# Mutating a minibinder against a Thiomicrospira sulfurtransferase

The starting design was a 67-residue, three-helix minibinder that lay against a Thiomicrospira sulfurtransferase mainly through its first helix. All structures and binding effects described here were computed, not measured.

Target: MKLKNALAGLLLSAGMITSANLMANALPNSPAPAPERESHQIPQGLYISPEQAYEMINSDDNAFLVDVRTPEEWMFVGYSPLAKIMLPSVMFDYSQMDTVQNMPRYMPVPHPNWIGEFEERLMDLGADQNSKFIIMCRSASERAAPMARILDQYGYKNVYLLLGGFEGGVVREGDKKGFRLIDGWKNSGMPWTYDIDPEIVYFKKYGVTYE

Starting binder: DDDDNDWDVLAYFYIEVEIMIQKLKRRTGLSLTIKGISGEDQKELFKILKEGDYKAMDKLVEEVAKQ

Computed backbone of the complex, before any changes:
């Protein structure tokens, strides 16, 4: 009878999956598993779903949602009024298009001193390096992960990557191909709005200039 | 990958290259811009960053710093 061999294989597979194949990219206390793509992973090893992030923000006065998207996205796609830090990682330069990467798109211009503006906002909030920061971009981690890497270099270890960002991932097949319906703050029913509140979204009050 | 044409991938590239440029500026005093990097070198950086190979990026910074 092969029952003992089947049970041994099942236990060995479960143990190997949990112990041998667990990627070092997520800490044991990470609320959610790491994404598979390495460029979407962060050195802090902490990942969080929209529902978990909402609960964390509501249960911990020292946990902050950080939106690193553009003001155009806030206006036309929406934003969460629970985001205490609204600070774009890049802006659009409408006078230029990038053609070098075979991606003819309006040029993204990185913030020249994102960490400086971030730390000024922390002073206003009474936050510091012991605070929790949940970094949110559009969908995949393309903007959030490099901002988390910058935060790591400045000693911010309690940084969580928000899985699915604000809009969620793109459906790749079927009738809804091209729609952003996979995870994400907005799709998960978390609080969001189109209504611009200048006390929340308008960072230009602080004299930010992008180059 | 079908997402290669996504603006977010382009934003990722420019953010990471700016991080590399700032590292080089701190290490060497070199005043480099992304426009000052050859088109061939930009395409190589894009491939490295698309795979998330930050060890290759760190090696590149170290090699440039030796010059």
């Amino acid at each position: 009878m092969k029952l003992k061999n089947a049970l041994a294989g099942l236990l060995l597979s479960a143990g190997m999956i949990t112990s041998a194949n667990l990627m070092a990219n997520a800490l044991p206390n990470s609320p959610a598993p790491a994404p598979e793509r390495e460029s979407h992973q962060i050195p802090q090893g902490l990942y969080i779903s929209p529902e978990q992030a909402y609960e964390m923000i509501n249960s911990d006065d020292n946990a902050f949602l950080v939106d690193v998207r553009t003001p155009e996205e806030w206006m036309f796609v929406g934003y969460s009024p629970l985001a205490k830090i609204m600070l774009p990682s890049v802006m659009f330069d409408y006078s230029q298009m990038d053609t070098v990467q075979n991606m003819p798109r309006y040029m993204p211009v990185p913030h020249p001193n994102w960490i400086g503006e971030f730390e000024e906002r922390l002073m206003d909030l009474g936050a510091d390096q012991n605070s929790k920061f949940i970094i949110m971009c559009r969908s995949a981690s393309e903007r959030a992960a490099p901002m988390a890497r910058i935060l790591d270099q400045y000693g911010y270890k309690n940084v969580y990557l928000l899985l699915g960002g604000f809009e969620g991932g793109v459906v790749r097949e079927g009738d809804k191909k091209g729609f952003r319906l996979i995870d994400g703050w907005k799709n998960s029913g978390m609080p969001w709005t189109y209504d611009i509140d200048p006390e929340i979204v308008y960072f230009k009050k602080y004299g930010v200039t992008y180059e | 990958d079908d997402d290669d044409n996504d603006w977010d991938v382009l934003a990722y590239f420019y953010i990471e290259v700016e991080i590399m440029i700032q590292k080089l500026k701190r290490r060497t005093g070199l005043s480099l811009t992304i426009k000052g990097i050859s088109g061939e070198d930009q395409k190589e950086l894009f491939k490295i960053l698309k795979e998330g190979d930050y060890k290759a990026m760190d090696k590149l910074v170290e090699e440039v710093a030796k010059q």

Along helix 1, binder W7, L10 and Y14 gathered around target P108, while binder I15 rested against target V90, P146 and M147. The binder's acidic N-terminal loop and D8 paired with target arginines. Each step mutated the running best, initially this design.

## Step 1

The first mutations were Y12->R + I19->V + G52->Y. In helix 1, Y12 had leaned on target E142 and P146, and I19 on target I150; G52 in helix 2 had grazed target E38 and S39.

This set outperformed the start in predicted binding and became the running best. R12 formed a salt bridge with target E142, Y52 hydrogen-bonded to the same carboxylate, and V19 still met target I150. Giving that acid polar partners plausibly helped, though no mutation was tested alone.

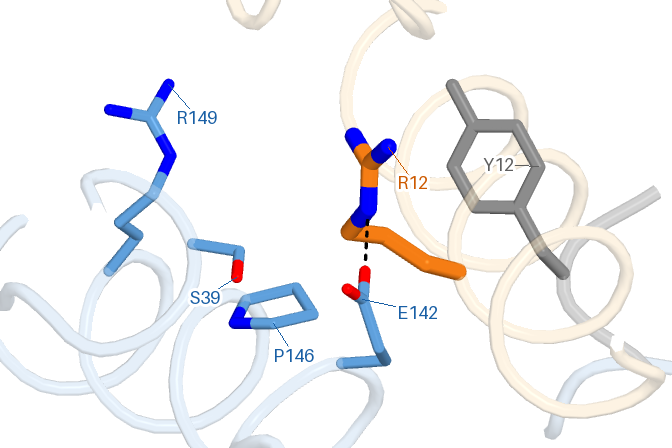
Y12->R near target S39, E142, P146 and R149, with the old side chain gray, the new one orange and target residues blue. In every panel, a dashed line is a polar contact in that particular model; only those that persist from model to model count as bonds in the text.

## Step 2

L45->E + L60->P replaced leucines in helices 2 and 3. L45 had touched target L7, and L60 target L3, A6, L7 and L10.

The pair was a large setback for predicted binding and was dropped. No reliable pose emerged. A charge facing a greasy surface and a proline within a helix were both plausible causes.

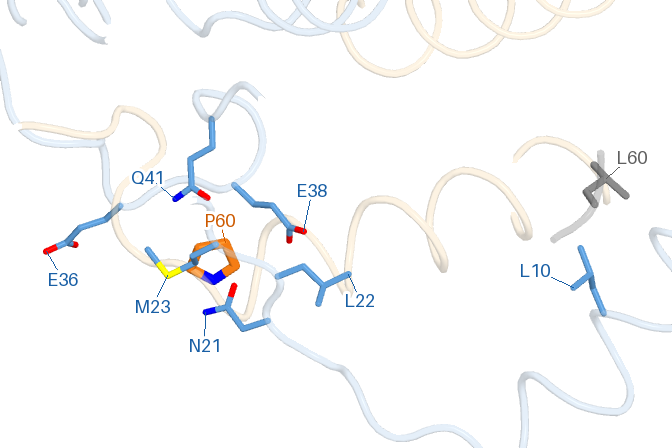
L60->P overlaid on the earlier pose, near target L10, L22 and M23.

## Step 3

Next came D1->L + V9->I + I34->E. Terminal D1 had paired with target R37, V9 had brushed target M103 and E142, and loop residue I34 had rested on target P110.

The modelled complex seemed far more loosely bound, and the set was discarded. The binder could not be placed with confidence; losing a charge pair or a nonpolar contact may have been responsible.

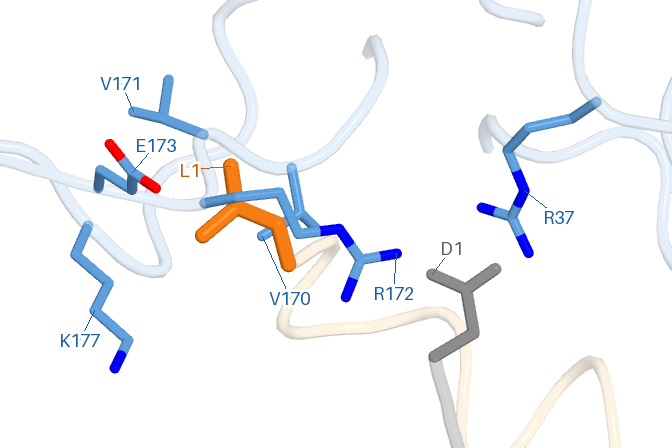
D1->L overlaid on the earlier pose, near target R37 and R172.

## Step 4

M20->F + K43->R + K59->A altered each helix. M20 had contacted target L3, K43 target V100, and K59, only faintly, target L10.

The predicted grip was about as tight as before, so the running best stayed. The replacements kept the same partners, which probably explained the tolerance. Binder Y52 lost its hydrogen bond to target E142 without evident net cost.

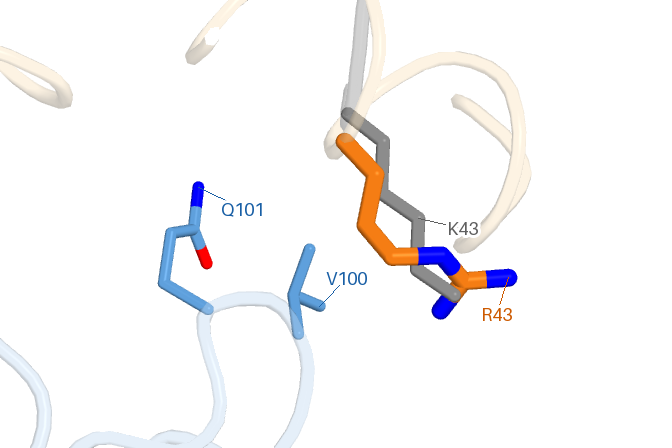
K43->R beside target V100 and Q101.

## Step 5

R12->Q + I15->L changed the middle of helix 1. R12 had paired with target E142, and I15 had nestled among target V90, R143, P146 and M147.

The combination was computed to be roughly binding-neutral and was not kept. Q12 traded the salt bridge for a hydrogen bond to the backbone of target S39, while L15 filled the same site and also reached target S89 and P110. Either the bridge was dispensable or the new contacts compensated.

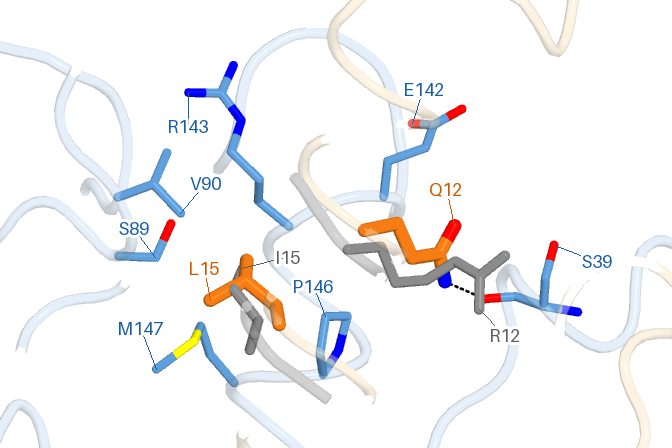
R12->Q + I15->L among target S39, V90, E142, P146 and M147.

## Step 6

V9->R + A11->I + R26->M also lay in helix 1. V9 had skimmed target M103 and E142, A11 had sat against target V90 and R143, and R26 had hydrogen-bonded to target Y154.

This binder was predicted to engage far less tightly than the running best and was dropped. It had no dependable pose. Isoleucine may have overfilled the alanine's space, but the other mutations could not be cleared.

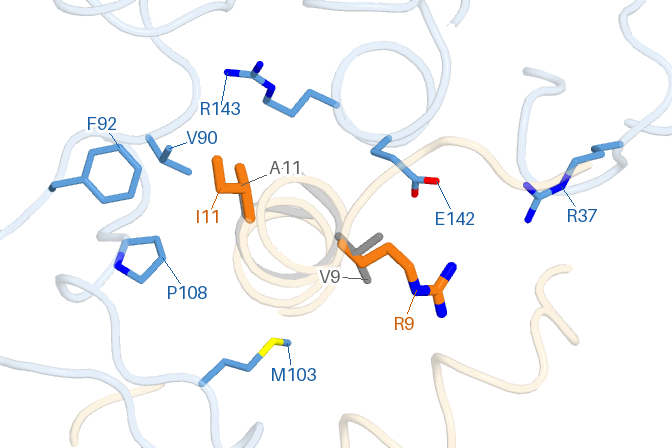
V9->R + A11->I near target V90, M103, E142 and R143.

## Step 7

W7->E + E18->Q + Y52->G followed. W7 had lain among target V90, F92, R105, P108 and R143; E18 had touched target P110, and Y52 target S39 and E142.

The set about matched the running best in predicted binding and was not adopted. The pose shifted, and E7 formed salt bridges with target R105 and R138. In this arginine-rich area, charge pairing may have offset the lost aromatic packing.

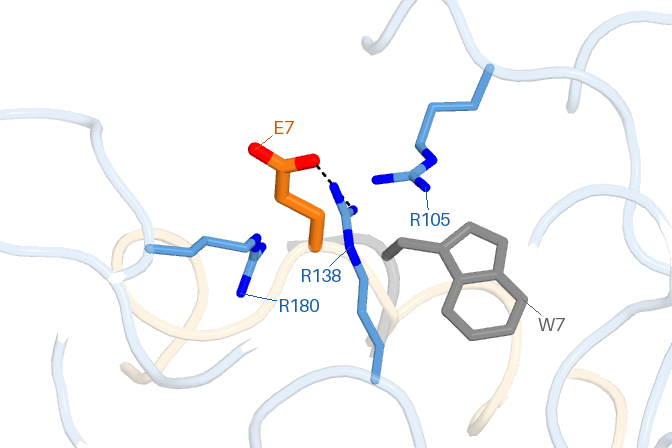
W7->E near target R105, R138 and R180, with the old binder overlaid on the new pose.

## Step 8

In R12->M + Q42->M + K43->R, the outgoing R12 had paired with target E142. In helix 2, Q42 had grazed target V100 and Q101, and K43 had leaned on that valine.

The trio was a large setback for modelled binding and was discarded. M12 touched target E142 and P146 without a salt bridge, M42 found no steady partner, and R43 stayed on target V100. Since Q12 and R43 had appeared in neutral sets, suspicion fell on the methionines, perhaps for removing polar groups.

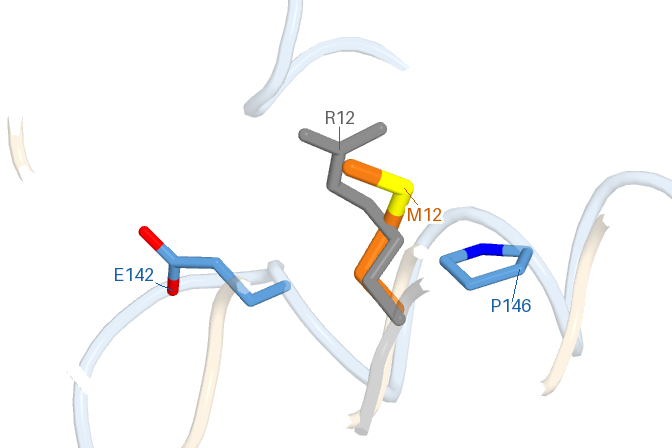
R12->M beside target E142 and P146.

## Step 9

E18->Q + G39->E + Q42->R spanned helices 1 and 2. E18 had rested on target P110, G39 had just reached target V100, and Q42 had brushed target V100 and Q101.

The modelled complex seemed more tightly bound, and this became the running best. Q18 added a hydrogen bond to the backbone of target H111, E39 hydrogen-bonded to target T99, and R42 paired with target D98. An amide can donate to a backbone carbonyl where a carboxylate cannot, but any of these polar contacts could have contributed.

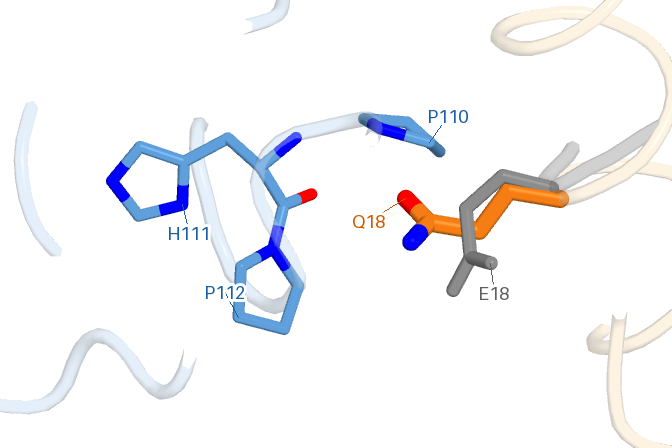
E18->Q beside target P110, H111 and P112.

## Step 10

Y14->I + Q22->G returned to helix 1. Y14 had hydrogen-bonded to target D98 and lain against target M107 and P108; Q22 had lightly touched target P112.

The predicted grip was far looser, and the pair was dropped. No trustworthy pose resulted. Isoleucine lacks tyrosine's reach and hydroxyl, and glycine destabilizes helices, so either could have mattered.

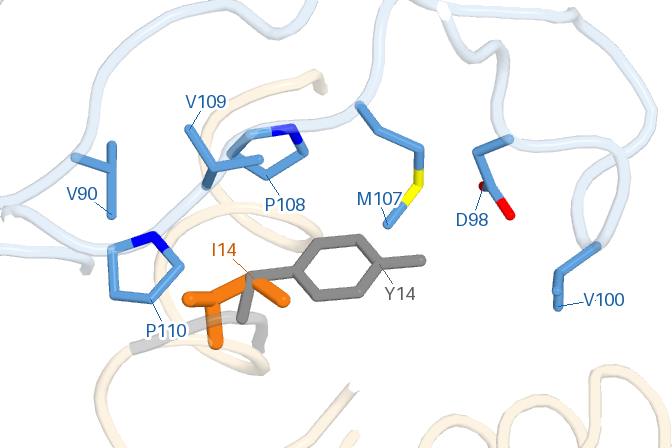
Y14->I near target D98, M107 and P108.

## Step 11

Next was N5->Y + W7->E + M20->F. Loop residue N5 had hydrogen-bonded to target N102 and, through its backbone, target R105. W7 had occupied the site around target F92, and M20 had touched target L3.

Together they were predicted to be about binding-neutral and were not kept. Y5 only grazed target Q101, E7 paired with target R105, and F20 stayed on target L3. As in step 7, charge pairing apparently could stand in for the tryptophan.

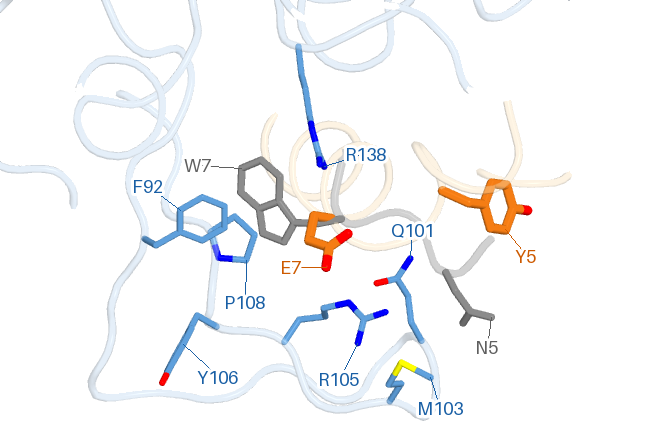
N5->Y + W7->E near target F92, Q101, R105 and P108.

## Step 12

D4->L + N5->Q + D6->Y rewrote the N-terminal loop. The backbones of D4 and D6 had hydrogen-bonded to target Q101, D6 had paired with target R180, and N5 had held target N102 and R105.

This binder was computed to engage far less tightly and was discarded. Its placement was uncertain, but removing acids beside a basic surface was a reasonable suspect.

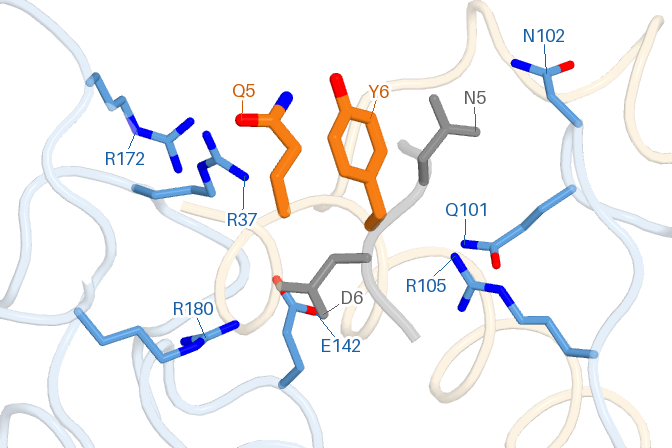
N5->Q + D6->Y overlaid on the earlier pose, near target Q101, N102, R105 and R180.

## Step 13

L10->Q + I15->N put amides into helix 1. L10 had contacted target D98, V100, Q101, R105 and P108, and I15 target V90, R143, P146 and M147.

The pair fell far below the running best in predicted binding and was dropped. Q10 hydrogen-bonded to target D98, and N15 to target S89 and the backbone of target R143. Those bonds probably could not repay desolvating the amides and losing hydrophobic burial, consistent with leucine being tolerated at position 15.

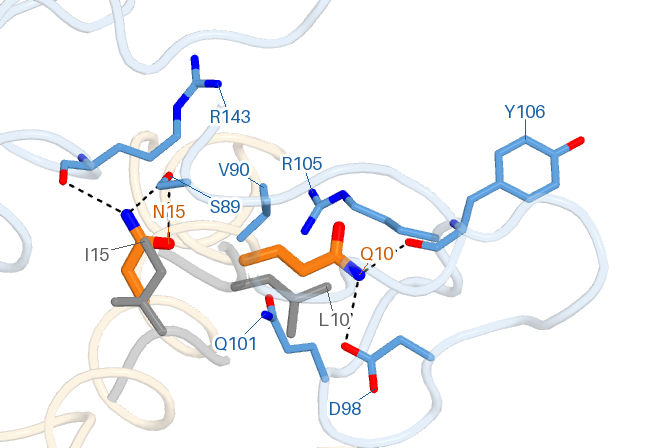
L10->Q + I15->N among target S89, V90, D98, R105 and R143.

## Step 14

V19->I + K66->R restored the original residue at 19 and altered helix 3. V19 had touched target I150, while K66 had lacked a steady partner.

The pair improved predicted binding and became the running best. I19 still met target I150, and R66 made no lasting contact. The larger side chain may have fitted more snugly, but the contacts did not clearly explain the gain.

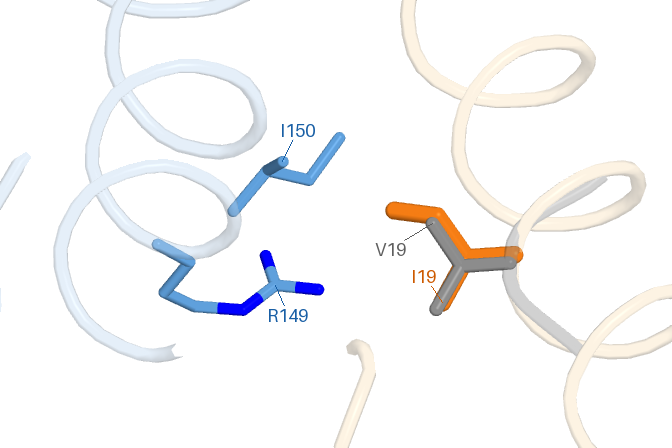
V19->I beside target R149 and I150.

## Step 15

R42->M + K43->M + E44->Y changed consecutive charges in helix 2. By then R42 only skimmed target D98, V100 and M107; K43 lay on target V100, and E44 grazed target L11.

The modelled complex seemed far more loosely bound, and the set was discarded. No convincing pose emerged, and those modest contacts hardly explained the drop. Methionine at 42 had also featured in step 8, though never alone.

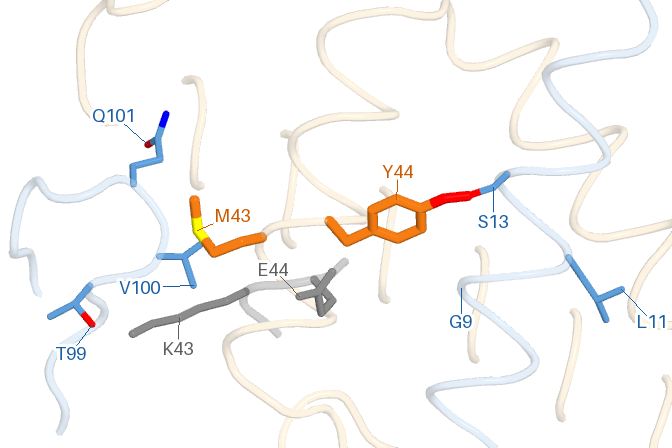
K43->M + E44->Y near target L11, T99 and V100.

## Step 16

D41->A + I48->M + D58->E involved helices 2 and 3. D41 had paired with target K4 and touched target L7, I48 had met target L10 and L11, and D58 had no regular partner.

The predicted grip was essentially unchanged, so the running best stayed. None of the new residues held a steady target contact, suggesting that the lost ones had contributed little.

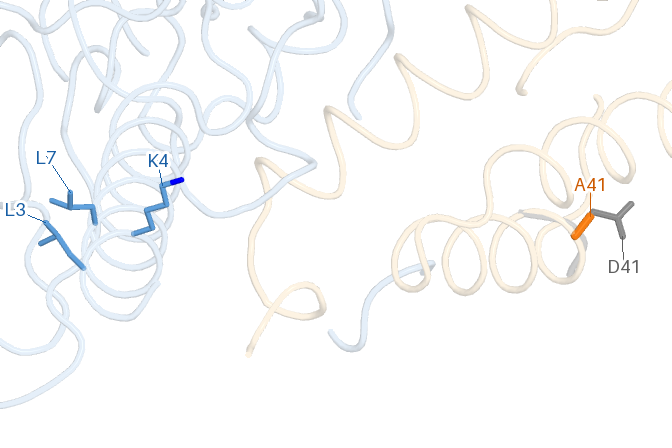
D41->A beside target L3, K4 and L7.

## Step 17

In D6->F + V9->A + E39->Q, the backbone of D6 had hydrogen-bonded to target Q101, V9 had leaned on target E142, and E39 had hydrogen-bonded to target T99.

The set greatly hindered predicted binding and was dropped. F6 lay against target Q101, M103 and R105, A9 scarcely reached target E142, and Q39 kept its bond. Binder N5 lost its backbone bond to target R105, so a disturbed loop was one possible cause.

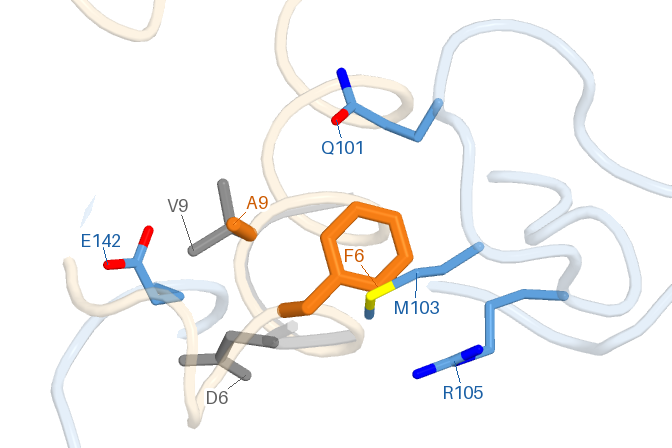
D6->F + V9->A near target Q101, M103, R105 and E142.

## The overall best and what this target wants

The best design came from step 14: DDDDNDWDVLARFYIEVQIMIQKLKRRTGLSLTIKGISEEDRKELFKILKEYDYKAMDKLVEEVARQ

It carried Y12->R + E18->Q + G39->E + Q42->R + G52->Y + K66->R and was predicted to bind far better than the start, with a confidently modelled interface.

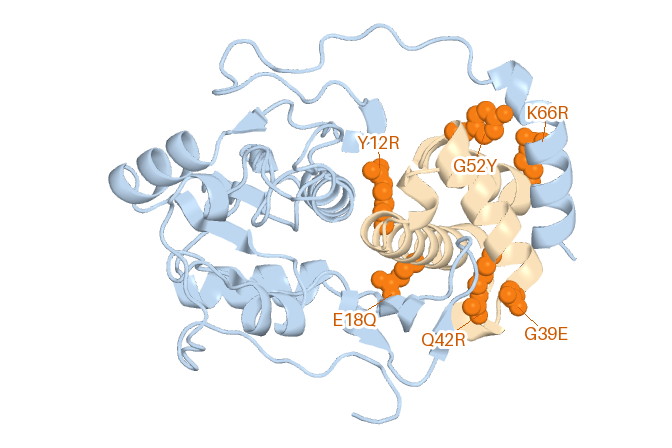
The final complex, with the target pale blue, the binder pale orange and side chains differing from the start as orange spheres.

The predictions favored a hydrophobic helix 1 face: binder L10 and Y14 by target D98 and P108, small A11 against target R143, isoleucine or leucine at 15 by target V90 and M147, and I19 on target I150. Position 7 accepted either tryptophan or a glutamate paired with target R105.

Around that face they favored polar partners: an acidic N-terminal stretch near the target's arginines, arginine or glutamine at 12 by target E142, Q18 at the backbone of target H111, and E39 and R42 near target T99 and D98. All of this was inferred from grouped mutations.

The predictions disfavored sets that made binder positions 10 and 15 polar, enlarged A11, replaced Y14 or D6, stripped the charges from 42 to 44, placed glutamate at nonpolar 34 or 45, or introduced G22 or P60 into the helices.